Side-chain replacements in a nanobody directed at a LytTR-type domain

The target is the HTH LytTR-type domain-containing protein of Filimonas zeae, and the sequence used may be a single domain of it.

Target sequence: MLIEGGKIYSTVITTTESILIRKPLTQLHQTVGYVQFCRVHTAYVVSLDHIVFFTAELINLGSREVPIGRTYREAFYKRITFLGE

Starting nanobody, numbered sequentially rather than by an antibody scheme: EVQLVESGGGLVQPGGSLRLSCAASGFTISDYQIAWFRQAPGKEREGVSGINTDLRLTYYADSVKGRFTISSDNAKNTVYLQMNSLRPEDTAVYYCARLGVKGYSSGREELFDYWGKGTLVTVSS

Predicted structure:
Amino acid sequence: MLIEGGKIYSTVITTTESILIRKPLTQLHQTVGYVQFCRVHTAYVVSLDHIVFFTAELINLGSREVPIGRTYREAFYKRITFLGE
Amino acid sequence: EVQLVESGGGLVQPGGSLRLSCAASGFTISDYQIAWFRQAPGKEREGVSGINTDLRLTYYADSVKGRFTISSDNAKNTVYLQMNSLRPEDTAVYYCARLGVKGYSSGREELFDYWGKGTLVTVSS
Repeated sequence: MLIEGGKIYSTVITTTESILIRKPLTQLHQTVGYVQFCRVHTAYVVSLDHIVFFTAELINLGSREVPIGRTYREAFYKRITFLGE
Repeated sequence: EVQLVESGGGLVQPGGSLRLSCAASGFTISDYQIAWFRQAPGKEREGVSGINTDLRLTYYADSVKGRFTISSDNAKNTVYLQMNSLRPEDTAVYYCARLGVKGYSSGREELFDYWGKGTLVTVSS
């Protein structure tokens, strides 16, 4: 699951559908409040549970890739856990 | 041709220490995530620790945090696992493996493309 958004609208993207929501990305992220969601870019919130792998610049979610924003990289790295726990 | 060769296993008493080595050939070790896995008799293989030098990431399973230290010597193309305060439950065959992409993955054993043959660590009185 991925949330793509901007200042007015966000799109919740699942494996089967896309749902448009009239909320800014920041507000939608705060509203859902689930621990598994992580802001990784000005335009993207990803589910940590759906990350297949990542590089220095990109996160692979399987069928999709999203960029890692420079200012979000450190916080994202702190959320990453190695196998098991 | 890509190869990983583990060494340094053996028999040690509880509370003892061992240092495992994973010597790589056929690729530059700093470009990839290298991880240690272990498999005890009758159990599933589990991740122990991993390192990706280019991303500056090192990670440990909760069961080994504070006791094990992963490091690399990029000039020797070798990754090490320093195991301190060993316990009987650390008894296992230890494998090193390389992630098949130049990145990091946190639970996808199937994404590791090359594996060593393993080195046995036995912790027993």

All structures and binding outcomes described here are predicted by a model, and none is measured in an experiment.

The first trial makes the replacements Leu55Ala and Arg108Gly in the nanobody. Leu55, in CDR2, rests against Ala56 in a target loop, while Arg108, in CDR3, lies on Val52 in a target strand. The variant is less likely to bind than the starting design, by the model, which cannot place it reliably on the target. Both replacements remove contact surface, and glycine may also loosen CDR3, but their effects cannot be separated. The starting design remains the current lead.

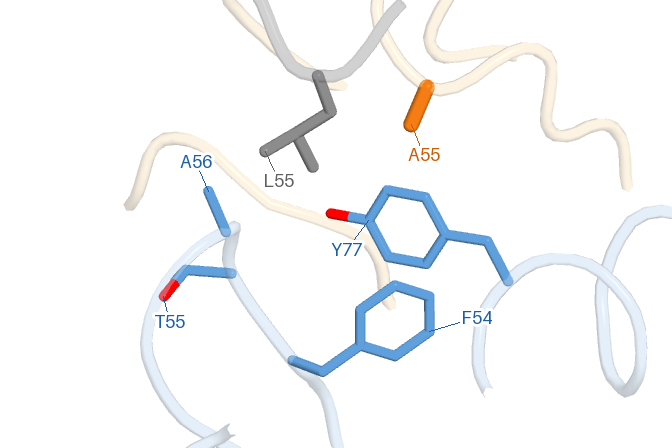
Leu55Ala beside target Phe54, Thr55, Ala56 and Tyr77, with the old side chain in gray, the new one in orange and target residues in blue. Here and below, any dashes link polar atoms that lie close in one sampled model; a bond that most other predictions lack is treated as absent in the text.

The next trial is Leu57Tyr alone. This CDR2 leucine sits against two aromatic residues of the target, Phe54 on the strand and Tyr77 on a helix. The replacement is computed to be unfavorable, and no dependable binding geometry emerges. Tyrosine is longer and more rigid than leucine and ends in a hydroxyl that needs a partner, so either its shape or its polarity could be at fault.

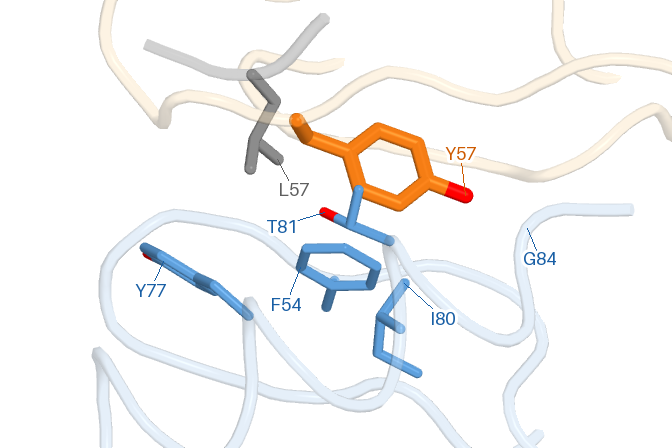
Leu57Tyr near target Phe54, Tyr77, Ile80, Thr81 and Gly84.

Gly100Arg and Ser106Ile are then tried together in CDR3. Gly100 has no lasting contact with the target, and Ser106 only grazes target Leu83. By the model, this variant is about as likely to bind as the current lead. Arg100 also finds no consistent partner, whereas Ile106 settles against target Ile80 and Leu83. Those aliphatic neighbors suit isoleucine, yet the added contact brings no net gain in this pairing, and neither replacement is kept.

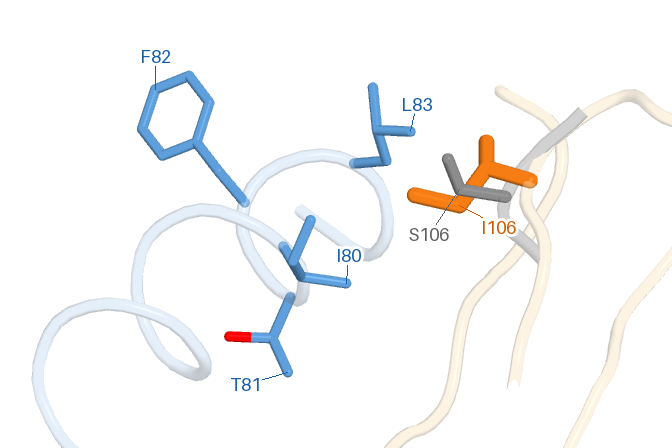
Ser106Ile with target Ile80, Thr81, Phe82 and Leu83.

Another trial pairs Leu55Val with Gly103Asp. Leu55 meets target Ala56, and Gly103, in CDR3, brushes target Phe54 and Thr55. The combination is computed to be unfavorable, leaving the nanobody's position uncertain. Valine has less reach than leucine, and aspartate introduces a charged side chain where there was none, close to a target phenylalanine. Either could disturb the fit.

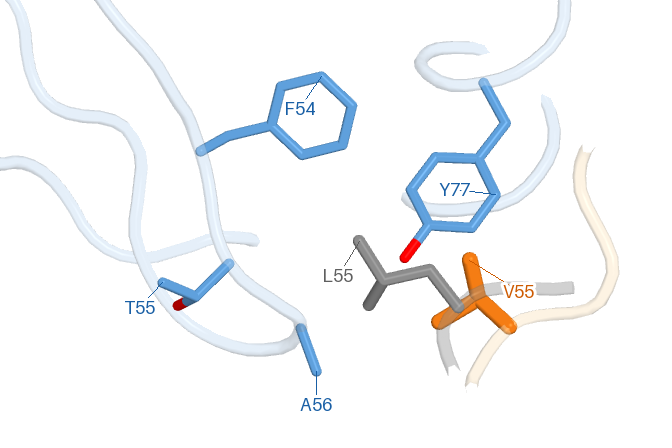
Leu55Val, overlaid on the earlier design's pose, with target Phe54, Thr55, Ala56 and Tyr77.

Val101Ser and Tyr104Asp alter the CDR3 residues that face the strand's phenylalanines. Val101 lies against target Phe53. Tyr104 forms a main-chain hydrogen bond with target Phe54, and its ring contacts both that residue and target Ile80. The model rates the variant less likely to bind and gives it no trustworthy placement. Small polar side chains are poor substitutes on a nonpolar surface, and burying aspartate would mean stripping water from a charge, which is a plausible cost.

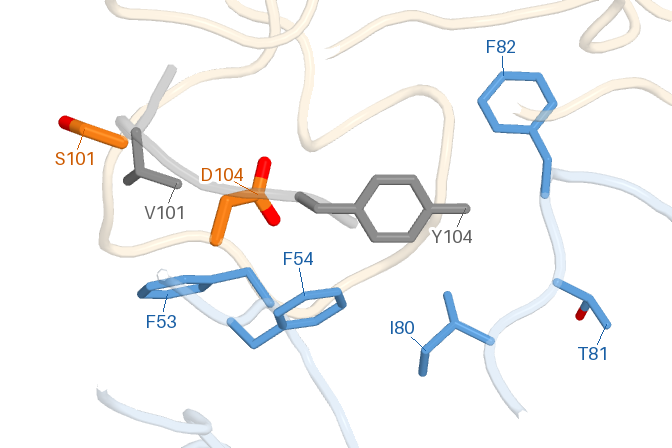
Val101Ser and Tyr104Asp, overlaid on the earlier design's pose, with target Phe53, Phe54, Ile80, Thr81 and Phe82.

The following trial combines Gly103Val and Ser105Thr. Gly103 lies lightly against target Phe54 and Thr55, while Ser105 hydrogen-bonds to the backbone of target Val52 and touches target Phe53. These replacements are computed to be unfavorable, and the complex is poorly defined. Both introduce a branch next to the main chain. That may crowd a segment running close to the target strand, even though threonine retains a hydroxyl.

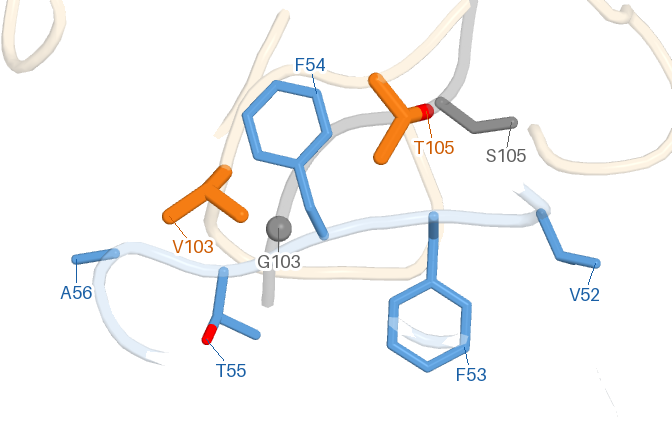
Gly103Val and Ser105Thr along target Val52, Phe53, Phe54, Thr55 and Ala56.

Leu55Phe is next combined with Arg108Ile, changing the nanobody's contacts with target Ala56 and Val52, respectively. The resulting design is less likely to bind, by the model, and has no well-determined orientation. Isoleucine might seem a natural neighbor for valine, but it lacks the reach and hydrogen-bonding tip of arginine. This trial alone cannot show which replacement is responsible.

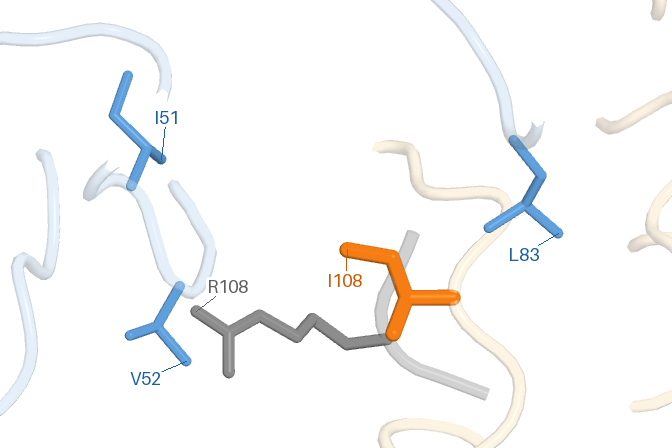
Arg108Ile, overlaid on the earlier design's pose, with target Ile51, Val52 and Leu83.

Gly103Asn and Tyr104Arg change adjacent residues in CDR3. The glycine skims target Phe54 and Thr55, and the tyrosine lies on target Phe54 and Ile80 while bonding to the Phe54 backbone. The pair is computed to be unfavorable, again without a reliable complex. As with aspartate, a charge at position 104 may be ill suited to these nonpolar neighbors. Every side chain tried at 103 has also accompanied a setback, which hints at a need for glycine, although none was tested alone.

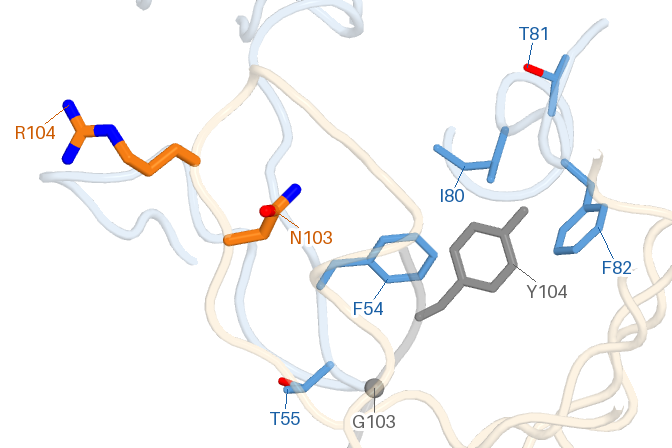
Gly103Asn and Tyr104Arg, overlaid on the earlier design's pose, with target Phe54, Thr55, Ile80, Thr81 and Phe82.

Leu55Phe is now paired with Ser106Leu. In the current lead, still the starting design, Leu55 contacts target Ala56 and Ser106 just reaches target Leu83. This variant is more likely to bind, by the model, and becomes the current lead with both replacements. Phe55 spreads across target Phe54, Thr55, Ala56 and Tyr77, and nearby Leu57 of the nanobody gains contact with target Ile80 and Thr81. Leu106 makes only a glancing contact with Leu83. The broader coverage by the ring is a likely contributor, though it is not isolated. Its presence here also suggests that Arg108Ile was the liability in the earlier pairing.

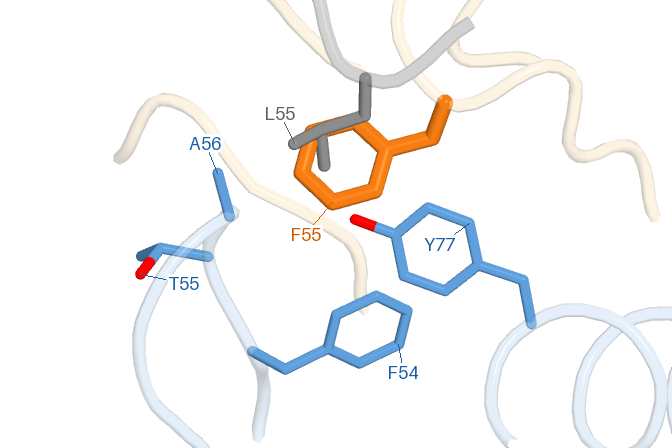
Leu55Phe with target Phe54, Thr55, Ala56 and Tyr77.

The next trial is Leu57Phe, at a residue that now contacts target Phe54, Tyr77, Ile80 and Thr81. The replacement is computed to be unfavorable and is not kept. Phenylalanine touches the same target residues as leucine, so the contacts do not explain the difference.

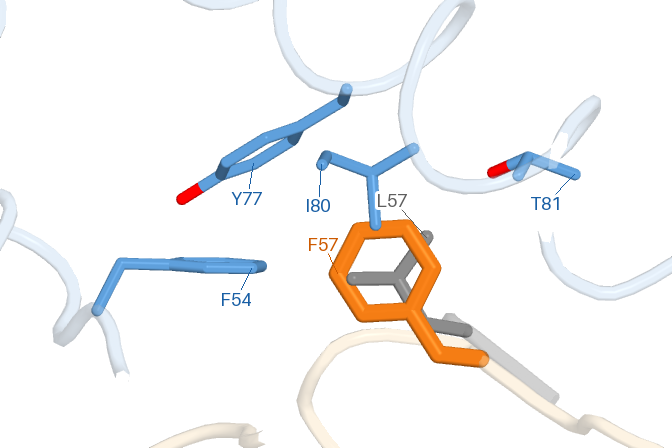
Leu57Phe among target Phe54, Tyr77, Ile80 and Thr81.

Tyr104Phe and Leu111Ala each trim a CDR3 side chain. Tyr104 contacts target Phe54 and Ile80, and Leu111 rests on target Val52. Together they are computed to be favorable, and both enter the current lead. Phe104 preserves the ring contacts and the main-chain hydrogen bond to Phe54, while Ala111 lies against target Phe53. Elsewhere in the nanobody, Leu106 now meets target Ile80 and Glu110 meets target Val52. Losing the hydroxyl may suit the nonpolar surroundings, and a smaller residue at 111 may let the loop settle differently, but the credit cannot be divided.

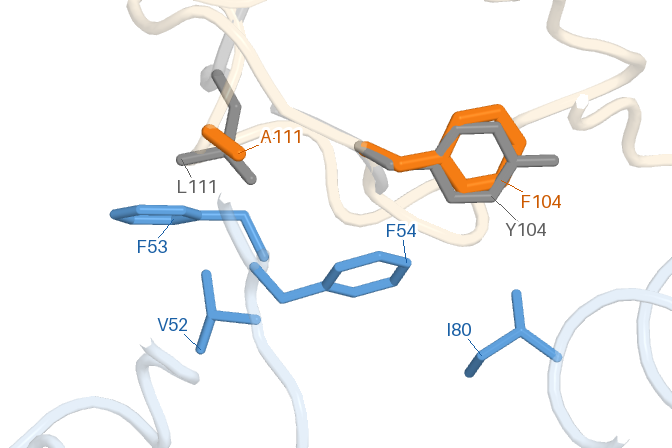
Tyr104Phe and Leu111Ala with target Val52, Phe53, Phe54 and Ile80.

Tyr59Asn and Ala111Val follow. Tyr59, in CDR2, covers target Gly84, and Ala111 touches target Phe53. The model finds this design less likely to bind than the current lead. Asn59 only grazes target Ile80, and Val111 makes marginal contact with Val52 and Phe53. The nanobody's Leu57 trades target Ile80 for Tyr77, Leu106 leaves target Leu83, and Glu110 leaves target Val52. A flat ring can lie closely over a glycine, and asparagine probably cannot replace that surface. The extra bulk at 111 may also displace CDR3.

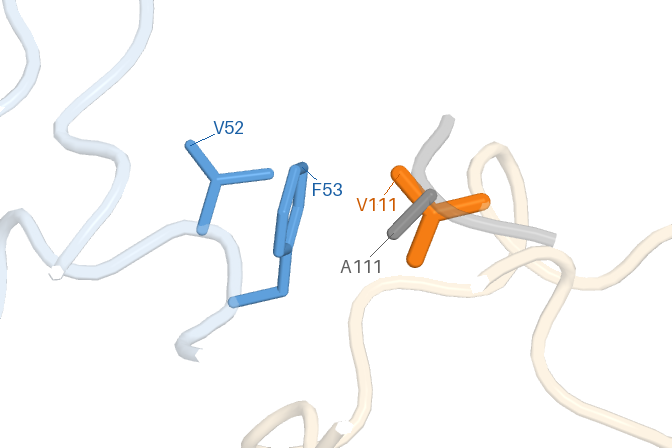
Ala111Val beside target Val52 and Phe53.

A further trial joins Tyr59Arg to Phe104Tyr. Tyr59 lies on target Gly84, while Phe104 engages target Phe54 and Ile80. The variant is much less likely to bind, by the model, and the nanobody shifts on the target. Arg59 hydrogen-bonds to the backbone of target Tyr77 and Ile80 and touches target Phe82. Tyr104 keeps the contacts of the phenylalanine, and Leu106 gains target Ile51, Phe54 and a main-chain bond to Leu83. However, Leu57 loses target Ile80, framework Tyr60 loses its main-chain bond to target Gly84, and framework Lys65 leaves target Glu85. The new hydrogen bonds apparently do not compensate. Since earlier leads tolerated Tyr104, Arg59 is the stronger suspect.

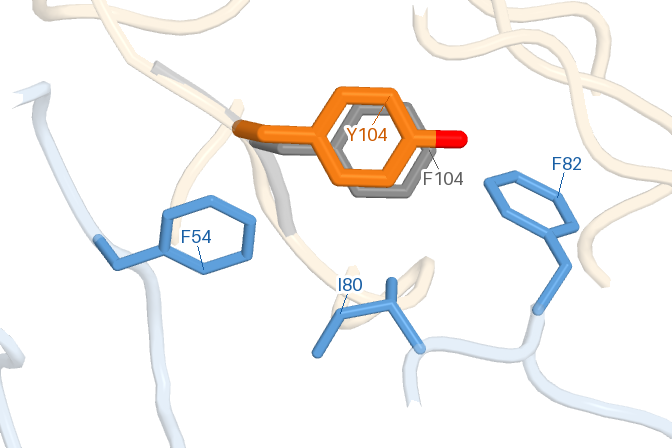
Phe104Tyr with target Phe54, Ile80 and Phe82.

Phe55Asn and Leu106Pro are tried next. Phe55 spans target Phe54, Thr55, Ala56 and Tyr77, and Leu106 sits on target Ile80 and Leu83. The pair is computed to be strongly unfavorable, with a change in binding geometry. Asn55 holds no stable contact, and Pro106 merely skims target Ile51 and Val52. Leu57 loses target Ile80, and both Tyr59 and Tyr60 lose their hold on target Gly84. Giving up nonpolar contact in both loops probably unseats the nanobody, and proline may also distort the CDR3 backbone.

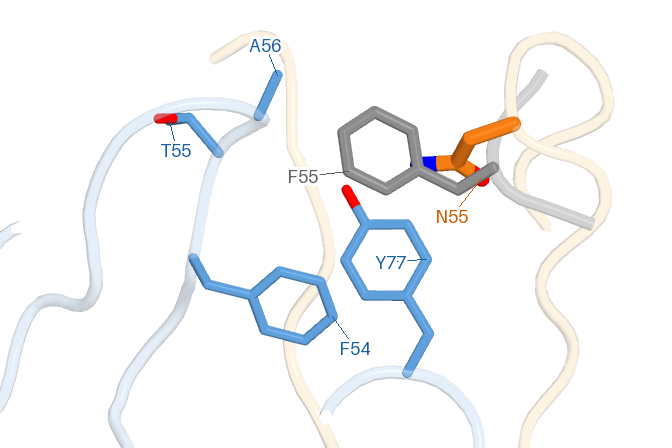
Phe55Asn near target Phe54, Thr55, Ala56 and Tyr77.

Lys102Tyr changes a single CDR3 residue that has only slight contact with target Thr55. By the model, the variant is far less likely to bind, and it cannot be positioned with confidence. So small an original contact does not explain a loss this large. The lysine may matter through its charge or the shape of the loop, or the ring may not fit.

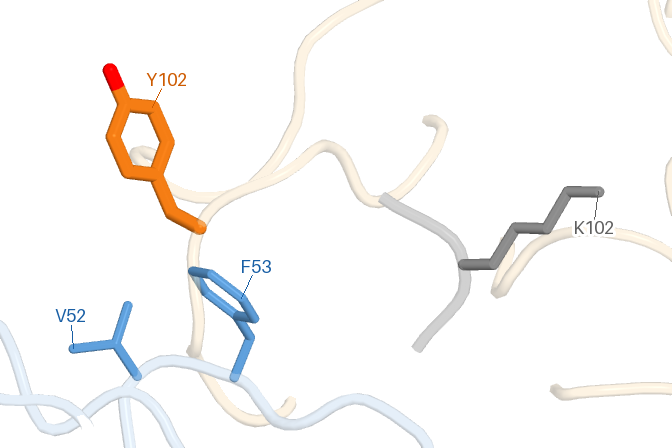
Lys102Tyr, overlaid on the earlier design's pose, with target Val52 and Phe53.

Leu57Phe is tried again, now in a current lead carrying Phe104 and Ala111, where Leu57 contacts target Phe54 and Ile80. This time the replacement is computed to be favorable, and it is carried forward. Phe57 keeps both neighbors and adds target Tyr77, while the nanobody's Phe104 loses contact with Ile80. Positions 57 and 104 face the same target residues, so the intervening CDR3 replacements may have made the ring easier to accommodate. The predicted value of this replacement depends on its surroundings.

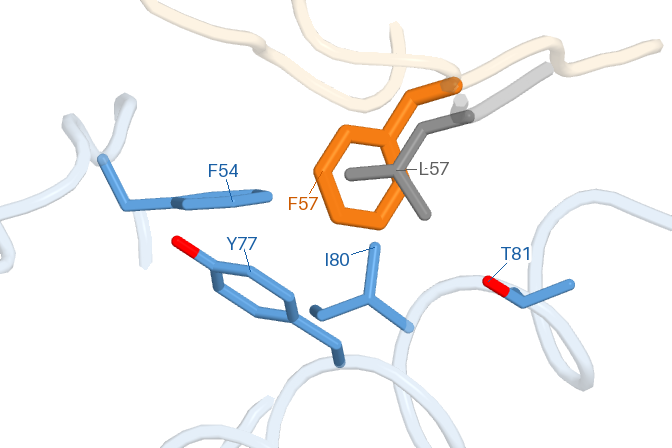
Leu57Phe with target Phe54, Tyr77, Ile80 and Thr81.

The next trial combines Phe55Tyr with Phe57Leu. Both phenylalanines contact target Phe54 and Tyr77, with Phe55 also reaching Thr55 and Ala56, and Phe57 reaching Ile80. The variant is less likely to bind, by the model, so the current lead stands. Tyr55 retains most of the ring contacts and hydrogen-bonds to the backbone of target Ala56. Leu57 touches only Phe54, although the nanobody's Phe104 regains target Ile80. Undoing the preceding gain could account for the result, so the effect of the added hydroxyl remains unclear.

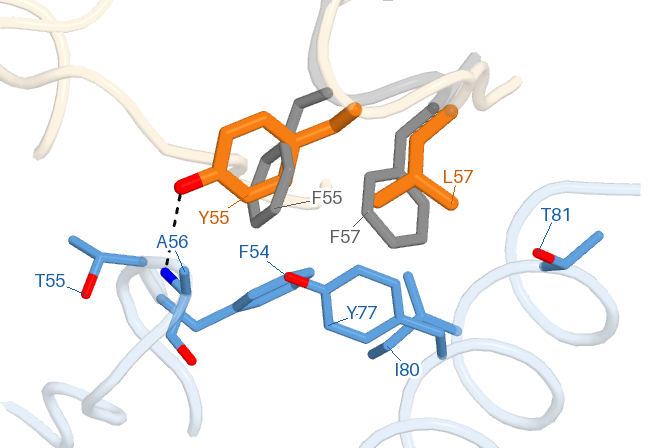
Phe55Tyr and Phe57Leu with target Phe54, Thr55, Ala56, Tyr77, Ile80 and Thr81.

The best design overall carries Leu55Phe, Leu57Phe, Tyr104Phe, Ser106Leu and Leu111Ala. By the model, it is much more likely to bind than the starting nanobody, and its interface is predicted with confidence.

Final sequence: EVQLVESGGGLVQPGGSLRLSCAASGFTISDYQIAWFRQAPGKEREGVSGINTDFRFTYYADSVKGRFTISSDNAKNTVYLQMNSLRPEDTAVYYCARLGVKGFSLGREEAFDYWGKGTLVTVSS

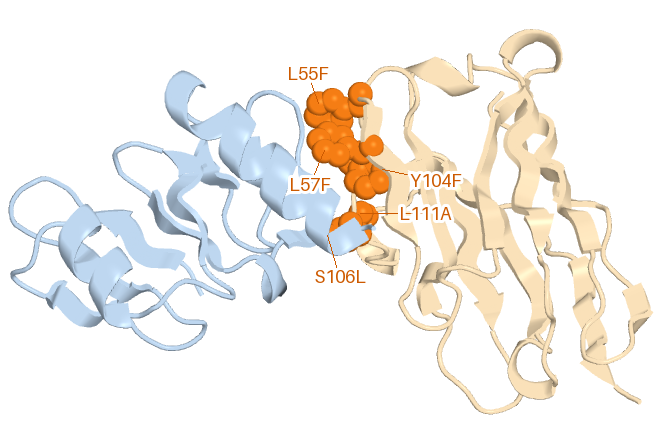
The whole final complex, with the target in pale blue, the nanobody in pale orange and the side chains that differ from the start as orange spheres.

The predictions favor a binder that covers the target's nonpolar strand residues Val52, Phe53 and Phe54, together with Tyr77, Ile80 and Leu83 in the helical region. In this nanobody, phenylalanines at 55, 57 and 104 gather around target Phe54, with the ring at 57 favored only once Phe104 and Ala111 are present. Leu106 supplies an aliphatic contact with Ile80 and Leu83, Val101 covers Phe53, and a small residue at 111 appears to suit the approach to Val52 and Phe53.

The hydrogen bonds in the favored design go to the target's backbone. Phe104 bonds through its main chain to target Phe54, Ser105 bonds to Val52, and Arg108 bonds to Asp49 and Ile51 while lying along Val52 beside Glu110. At the target's C-terminal end, the nanobody's Tyr59 covers Gly84, Tyr60 bonds to that residue, and Lys65 engages Glu85.

The predictions favor keeping Lys102 and, less certainly, Gly103, Ser105, Arg108 and Tyr59, whose replacements were all tested in pairs. With the same caution, they weigh against small side chains at 55, a polar one at 101, a charge at 104 and proline at 106. Extra contacts or hydrogen bonds are not enough in themselves, and are best judged by whether the rest of the predicted interface stays in place.